Researcher: The target is an RGS domain-containing protein from Rhabditida, possibly just one domain of it: MLYLFSPNEWNFVFDKVITDADGRAQFTKFLQSEYSEENILFWWAVQELRLSDSREQFERTVREMFETFIASDSPLAINIDHDTRMDIVERVDTKDPSTYPENIFDRAQAHVYRLMEKDCFSRFVHTQAYKDLAKRLNLPQTFNLNGRLTPR

The starting design is a 63-residue minibinder: SEEERAEYERLQKELEEAVREHGGGSPEVVEAMNALFKFAKDHPGFDIIEALKYIQYVFVNLN

Here is the predicted structure of the unmutated complex.
């Protein structure tokens, strides 16, 4: 069944794709071809961080994520604004791990989510991988690229 | 330890087989993925981010 999207419906579709294990995998394969897979890896790592079993695990994972995605010399460093990066640096670098806030990466996650949703996903929905996935998830298979709002 | 590494590798192989046999969206794959994450969480010598990267590799290349 084909139907038109409002901005809220666009966000819903994107969210369904990346929260589905197979959808996330197919979207990641697409992002690799566009040299931006760090965004989905970081997004997923933040989701897993929220599922930490203990404060100790949380603290270990925050340091791992910092070194992988935030440190400027990492090959998987995400592209975020200076203020967002420095806020994370100030909370992690040389600080007692007991002070790491639970929401330490939320701002950065929202940023990479928006980058993926507005840029890469608009191209992904035209791939065969998306069309197959959409049938399984009962999502629209056709989109208008002139804008996120299609009158139809 | 070598025992822990052997078990981790076994869980990695179970994920690979689940993806090949049932596809990435199947309950079997979800169970295998969760087992690998749980192992990495329970054993401090194992990195959650490395587990995540491995799972992504499997889905991208073997699915």
């Amino acid at each position: 069944m084909l139907y038109l999207f409002s901005p809220n419906e666009w966000n819903f579709v994107f969210d369904k794709v990346i929260t589905d294990a197979d959808g996330r995998a197919q979207f990641t394969k697409f992002l690799q071809s566009e040299y931006s897979e760090e965004n989905i890896l970081f997004w997923w790592a933040v989701q897993e961080l929220r599922l930490s079993d203990s404060r100790e695990q949380f603290e270990r994972t925050v340091r791992e994520m910092f070194e992988t995605f935030i440190a400027s010399d990492s090959p998987l460093a995400i592209n975020i604004d200076h203020d967002t990066r420095m806020d994370i640096v100030e909370r992690v670098d040389t600080k007692d791990p007991s002070t790491y806030p639970e929401n330490i990466f939320d701002r950065a996650q929202a940023h990479v989510y928006r980058l993926m949703e507005k840029d890469c996903f608009s191209r992904f929905v035209h791939t065969q991988a998306y069309k197959d996935l959409a049938k399984r998830l009962n999502l629209p298979q056709t989109f208008n690229l002139n804008g996120r709002l299609t009158p139809r | 330890s070598e025992e822990e590494r052997a078990e981790y590798e076994r869980l990695q192989k179970e994920l690979e087989e689940a993806v090949r046999e049932h596809g990435g969206g199947s309950p079997e794959v979800v169970e295998a993925m969760n087992a690998l994450f749980k192992f990495a969480k329970d054993h401090p010598g194992f990195d959650i981010i490395e587990a995540l990267k491995y799972i992504q590799y499997v889905f991208v290349n073997l699915n």

Where does it sit?

Modeller: Its second and third helices and the loop between them lie against a mostly helical surface. Target W44 is central, surrounded by binder M33, F37, L52, I55 and Q56. On one side are target E48, Q57, R60 and E64, and on the other D22, A25, T28 and K29. All structures and outcomes here are computed, not measured.

Researcher: Does a mutant with P44→D and F59→V bind more or less avidly than the starting design?

Modeller: Far less avidly, by prediction. Binder P44, in the loop, rests against target R60, while F59 in helix 3 covers target A21 and A25. The mutant cannot be placed reliably. Losing proline's rigidity or phenylalanine's broad surface could be responsible. The starting design remains the current lead.

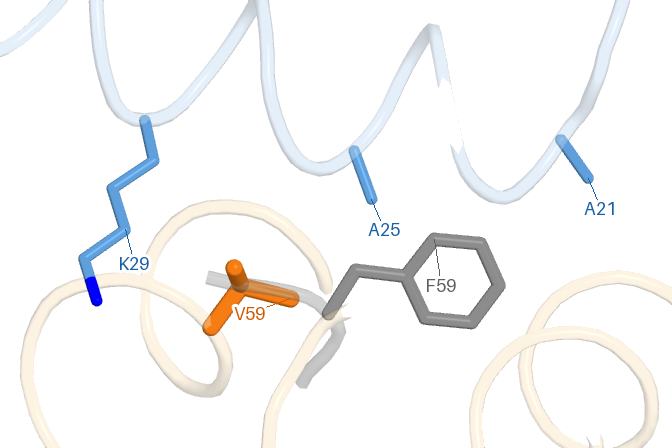
F59→V near target A21, A25 and K29, with the old side chain gray, the new one orange and target residues blue. The close-ups each come from a single predicted structure, whose polar contacts are dashed; some don't hold up in repeat predictions, and the text doesn't count them.

Researcher: Rank L52→V against the current lead. Which binds more strongly?

Modeller: The current lead is predicted to be far stronger. Binder L52, in helix 3, sits against target W44 and A45, and with valine no dependable arrangement emerges. Valine is also hydrophobic but shorter, so it probably fails to reach this patch.

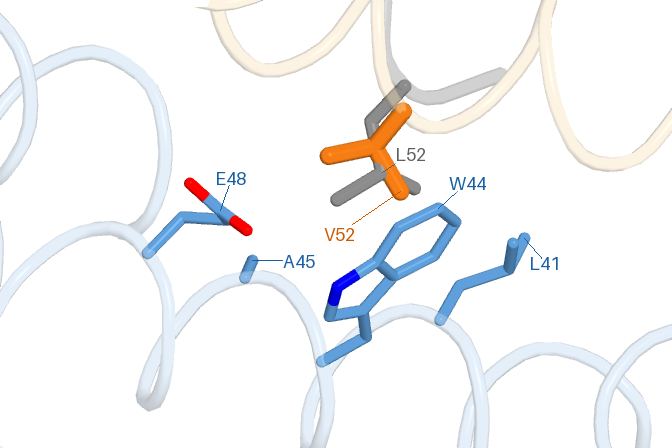
L52→V beside target L41, W44, A45 and E48.

Researcher: Do K41→Y and D47→Y help or hurt?

Modeller: They hurt badly in the model. Binder K41, in helix 2, lies along target Q57 and has a backbone hydrogen bond to R60, while binder D47, in the loop, meets target E64. The mutant's placement is uncertain. Two bulky rings may crowd this edge, but neither can be blamed alone.

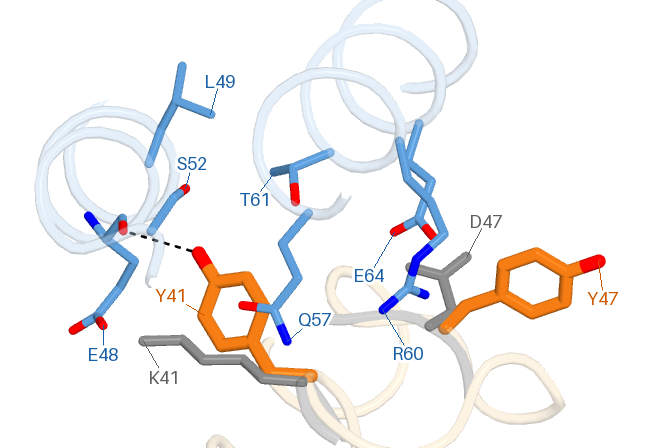
K41→Y and D47→Y among target E48, Q57, R60 and E64.

Researcher: Is binding more or less avid with P44→L and F59→G?

Modeller: Much less avid, the prediction says, with no trustworthy complex. The binder again gives up the proline against target R60 and the ring over target A21 and A25. Glycine offers no side chain and may also loosen helix 3, though its effect cannot be separated from leucine's.

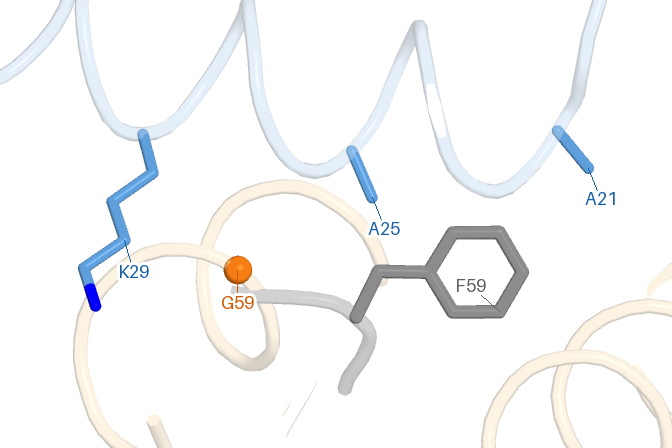
F59→G near target A21, A25 and K29.

Researcher: Which ranks higher, D47→S or the current lead?

Modeller: The mutant is predicted to bind more strongly, and it becomes the current lead. Binder D47 presses a negative charge against target E64, whereas the small, neutral serine only grazes it. Relief of that repulsion is the likely benefit. Nearby, binder A40 gains a backbone hydrogen bond to target R60, and binder P44 loses its contact there.

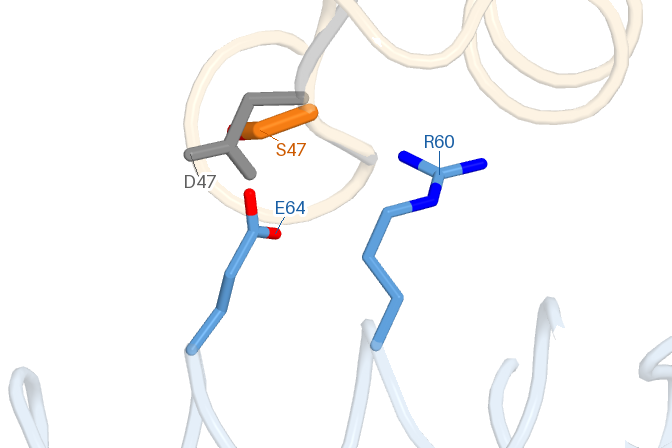
D47→S beside target R60 and E64.

Researcher: Does pairing I48→A with F59→A help or hurt?

Modeller: It hurts predicted binding. In the current lead, I48 at the start of helix 3 only brushes target T61 and E64. Alanine there makes a backbone hydrogen bond to E64, but binder A59 hardly reaches target A25, which phenylalanine covers. Binder M33 also leaves target W44. The lost hydrophobic surface probably outweighs any gain.

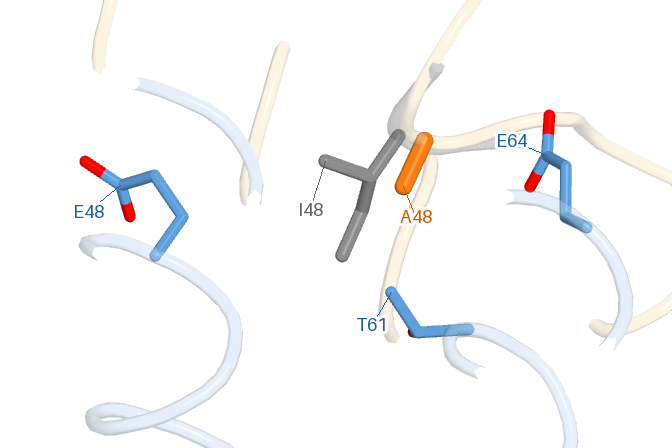
I48→A near target E48, T61 and E64.

Researcher: Would K41→R with F59→L bind more or less avidly?

Modeller: More avidly, as modelled, so both replacements join the current lead. Like lysine, binder R41 makes backbone hydrogen bonds to target Q57 and R60, but it also forms a salt bridge with target E48 and leans on L51. Binder L59 keeps the contact with target A25. Arginine's long reach to an acidic partner is a plausible explanation, although the pair does not isolate it.

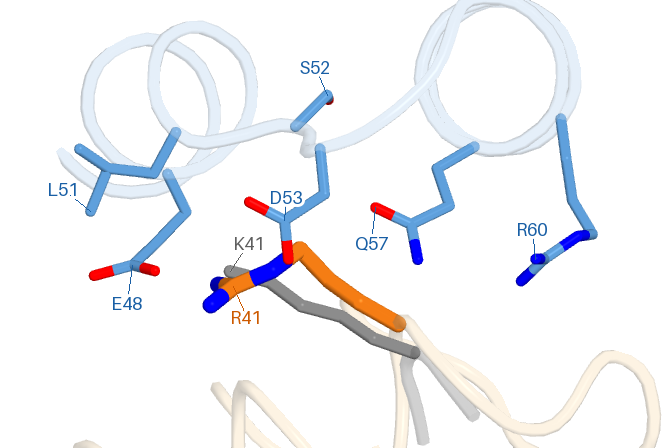
K41→R among target E48, L51, Q57 and R60.

Researcher: How does G25→Y with I49→N rank against the current lead?

Modeller: The current lead is computed to be stronger. Binder I49, in helix 3, nestles against target E64, M65 and T68, and asparagine trades that packing for hydrogen bonds to E64 and T68. Binder Y25 reaches target T28 and I40 from a loop where glycine makes little contact. The binder shifts, and its R41 swaps target E48 for D53. The new bonds seem a poor substitute for the original fit.

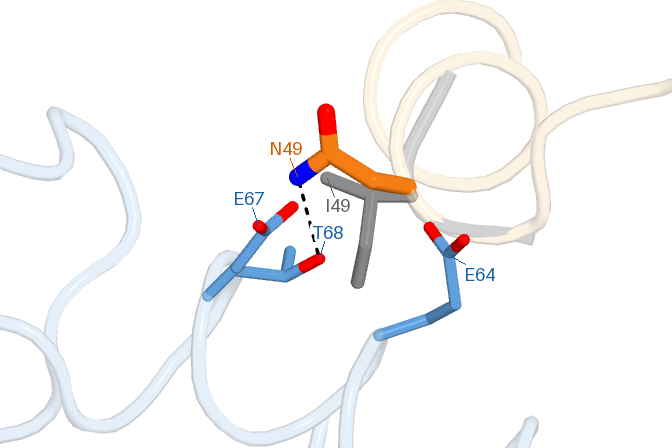
I49→N near target E64, E67 and T68, with the old binder laid onto the new pose.

Researcher: Are F37→R and Q56→R a help or a hindrance?

Modeller: A hindrance, by prediction. Binder F37, in helix 2, lies against target W44 and E48. Arginine there pairs with E48 but approaches the positive target R24. Binder R56, in helix 3, pairs with target E37 but gives up glutamine's hydrogen bond to target T28 and its contact with W44. The new salt bridges apparently do not repay those costs.

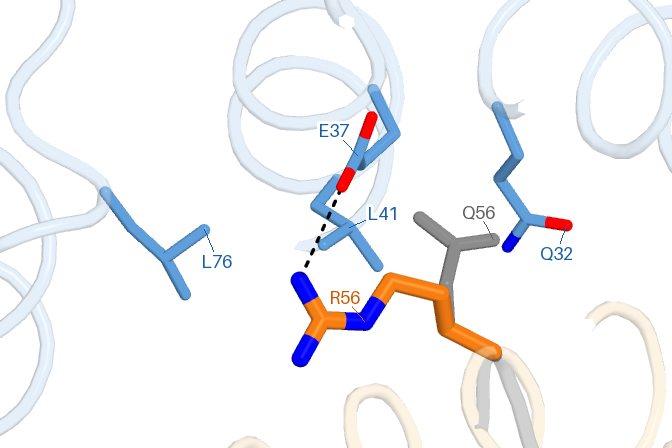
Q56→R near target Q32, E37 and L41, with the old binder laid onto the new pose.

Researcher: Do I49→A and L59→K make binding more or less avid?

Modeller: Far less avid in the prediction, which finds no reliable placement. Alanine removes most of the side chain that meets target E64, M65 and T68, and lysine brings a charge to where leucine meets target A25. Weakening nonpolar contacts toward both ends of helix 3 may be too much.

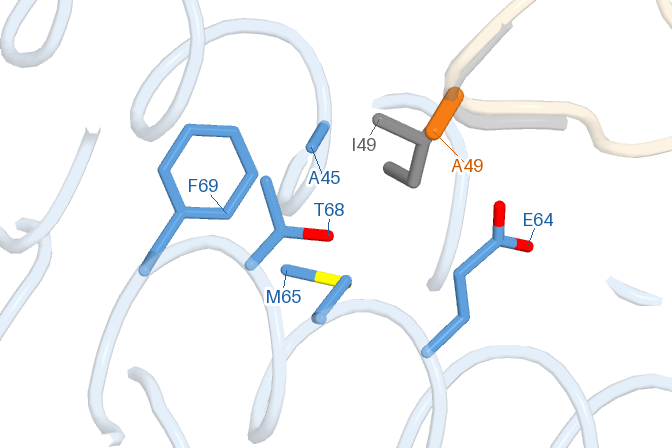
I49→A near target E64, M65, T68 and F69, with the mutant laid onto the earlier design's pose.

Researcher: Which is stronger, the current lead or a mutant with R41→N and V60→Y?

Modeller: The current lead, by a wide predicted margin. Binder N41 hydrogen-bonds to target T61 but lacks arginine's salt bridge to E48 and its contact with L51. Near the end of helix 3, binder V60 fits against target A25, T28 and K29, whereas tyrosine keeps only K29. One side chain may be too short and the other too large.

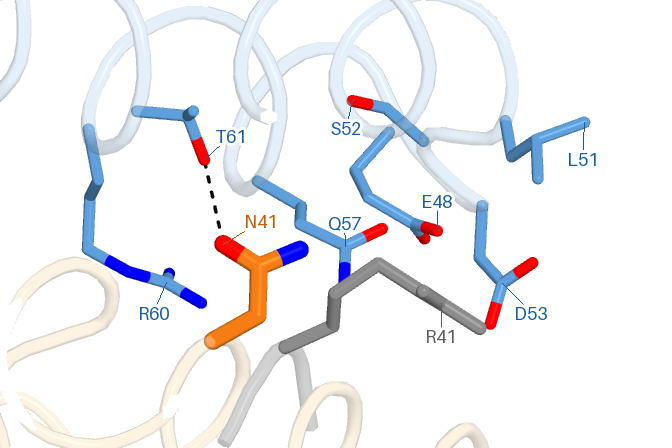
R41→N among target E48, L51, Q57, R60 and T61.

Researcher: Do G24→K and S47→H help or hurt?

Modeller: They hurt in the model. Binder K24 reaches target D22, which the loop glycine scarcely meets. Binder H47 rests on target E64 without serine's hydrogen bond, and binder N63 loses its hydrogen bond to target D22. Contacts are also gained at binder I48 and I49, so the cause is unclear.

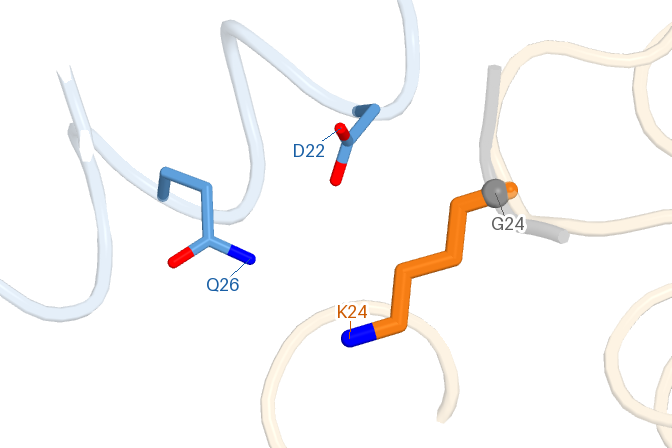
G24→K beside target D22 and Q26.

Researcher: Is a mutant with G24→A and I48→L more or less avid?

Modeller: It is predicted to be more avid and becomes the current lead. Both replacements turn glancing contacts into closer ones. Binder A24 settles against target D22, while binder L48 meets target T61 and makes a backbone hydrogen bond to E64. Binder K53 also picks up target L76. A snugger fit probably explains it, though either replacement could be responsible.

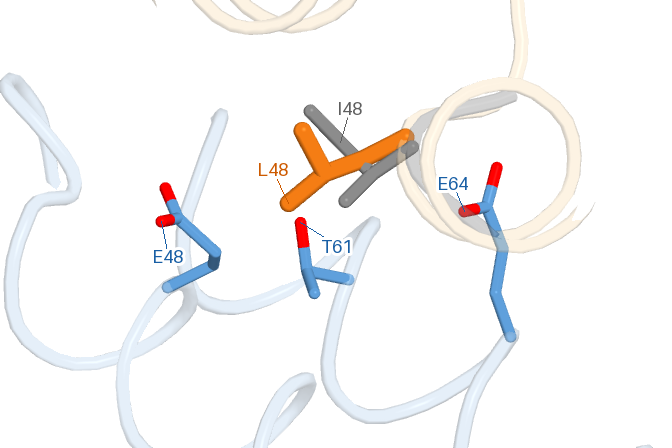
I48→L near target E48, T61 and E64.

Researcher: Rank L52→F against the current lead.

Modeller: The current lead is expected to bind far more strongly. Its L52 fits against target L41, W44 and A45. Phenylalanine keeps W44 and A45 but meets E48 instead of L41. Binder M33, K53 and V60 also lose contact with target W44, L76 and T28 respectively, suggesting that the larger ring disturbs the surrounding fit.

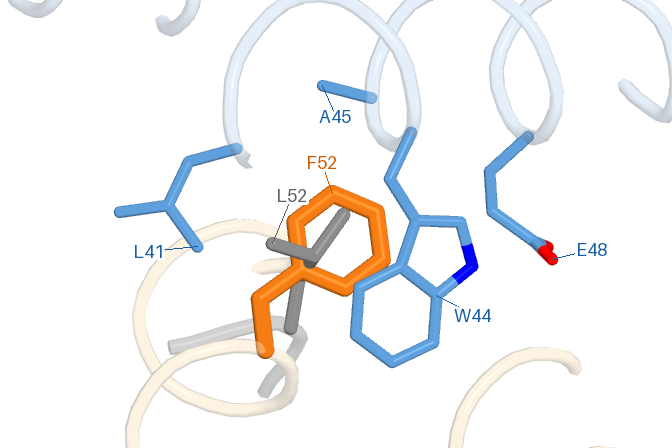
L52→F beside target L41, W44, A45 and E48.

Researcher: Does F37→Q with L48→I help or hurt?

Modeller: Neither, by prediction, so the current lead stays. Binder Q37 gives up the ring's contact with target W44 but hydrogen-bonds to target E48. Binder I48 moves from target T61 to E48 and keeps the backbone bond to E64. Binder K38 also gains a salt bridge with target D53. Gains and losses seem to cancel.

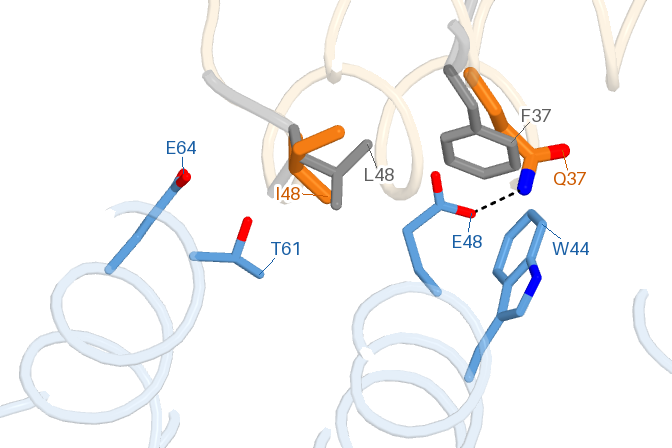
L48→I and F37→Q near target W44, E48, T61 and E64.

Researcher: With M33→K and Q56→L, is binding more or less avid?

Modeller: Far less avid, as computed. Binder K33, in helix 2, still touches target W44 but brings a charge where methionine has none. Binder L56 keeps glutamine's contacts with target T28, L41 and W44 but cannot hydrogen-bond to T28. Either change could matter, as could binder I49 slipping off target M65 and T68.

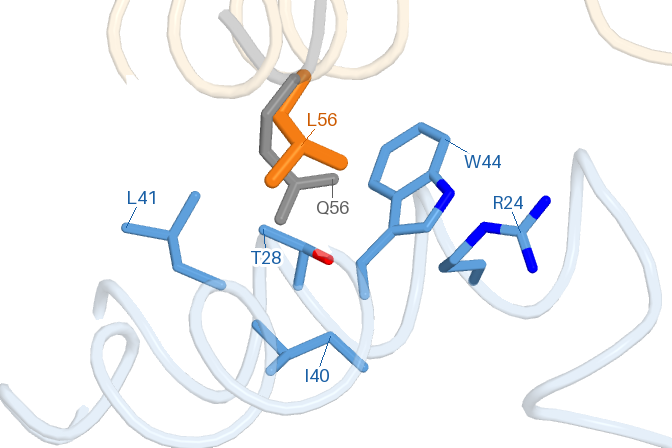
Q56→L among target T28, L41 and W44.

Researcher: Where does R41→F with V60→Q rank?

Modeller: Far below the current lead in predicted strength, with no credible bound arrangement. Phenylalanine cannot reproduce arginine's salt bridge to target E48, and glutamine is longer and more polar than the valine against target A25, T28 and K29. Both are plausible causes.

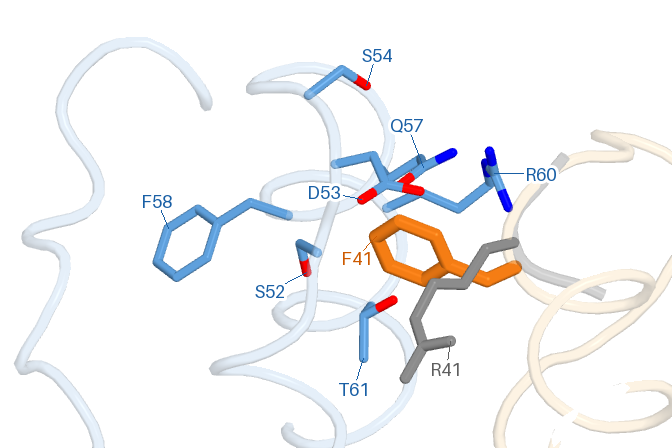
R41→F near target D53, Q57 and R60, with the mutant laid onto the earlier design's pose.

Researcher: Would D42→E and L52→Y help or hurt?

Modeller: They are predicted to hurt. Binder E42, in helix 2, stays near the like-charged target D53 and loses aspartate's hydrogen bond to target Q57. Binder Y52 keeps target L41 and W44 but leaves A45, reaching R24 and hydrogen-bonding to T28. As with phenylalanine there, binder M33 loses target W44, so a ring may again be too bulky.

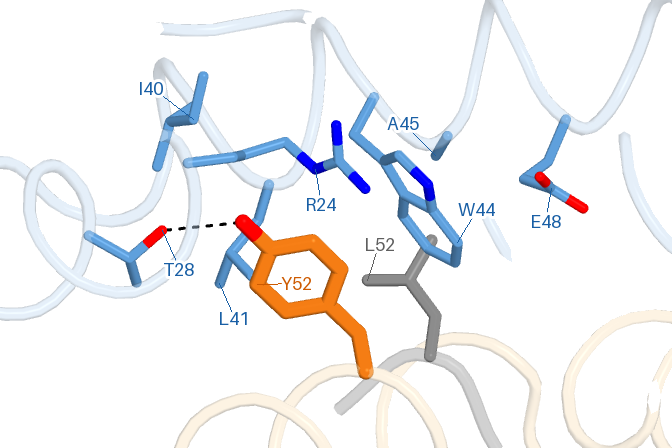
L52→Y among target R24, T28, L41, W44 and A45.

Researcher: Does S47→K bind more or less avidly than the current lead?

Modeller: About equally in the model, so it is not kept. Lysine lies against target E64 without serine's hydrogen bond, while binder I49 gains a backbone bond to E64. This suggests that avoiding a negative charge at binder position 47 matters more than having serine itself.

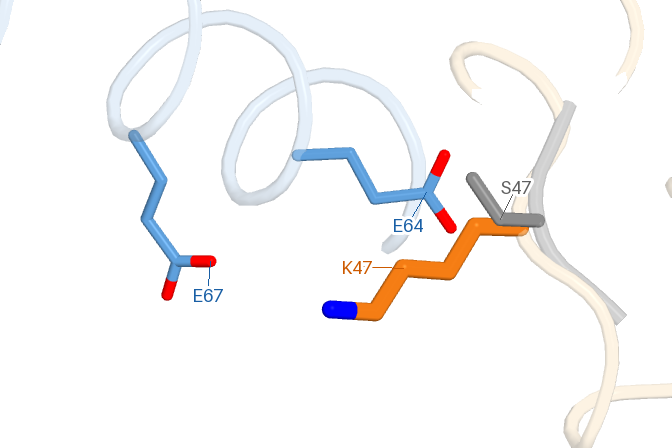
S47→K beside target E64 and E67.

Researcher: Which design ranks best overall?

Modeller: The one carrying G24→A, K41→R, D47→S, I48→L and F59→L. It has a confidently modelled interface and is predicted to bind far better than the start. Its sequence is: SEEERAEYERLQKELEEAVREHGAGSPEVVEAMNALFKFARDHPGFSLIEALKYIQYVLVNLN

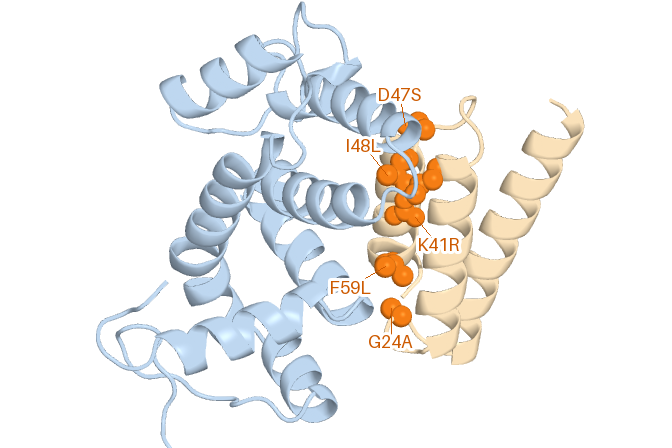
The whole final complex, with the target pale blue, the binder pale orange and side chains that differ from the start as orange spheres.

Researcher: What does this target want from a binder?

Modeller: The predictions favor a closely fitted, largely hydrophobic centre around target W44, made by binder M33, F37, L52 and I55. Leucine at 52 is the clearest preference, since both valine and phenylalanine fare far worse. Equally direct is the evidence against aspartate at binder 47, facing target E64, where serine and lysine serve about equally.

The rest comes from paired replacements and is less certain. The favored binder has arginine at 41 to reach target E48, glutamine at 56 to hydrogen-bond to target T28, and isoleucine at 49 against target M65 and T68. A compact valine at 60, alanine at 24 and leucines at 48 and 59 complete it, though glutamine at 37 with isoleucine at 48 is tolerated. The predictions discourage aromatic rings at binder 41 or 52, trimming the hydrophobic side chains of helix 3 down to small ones, and giving up established packing merely to add a salt bridge.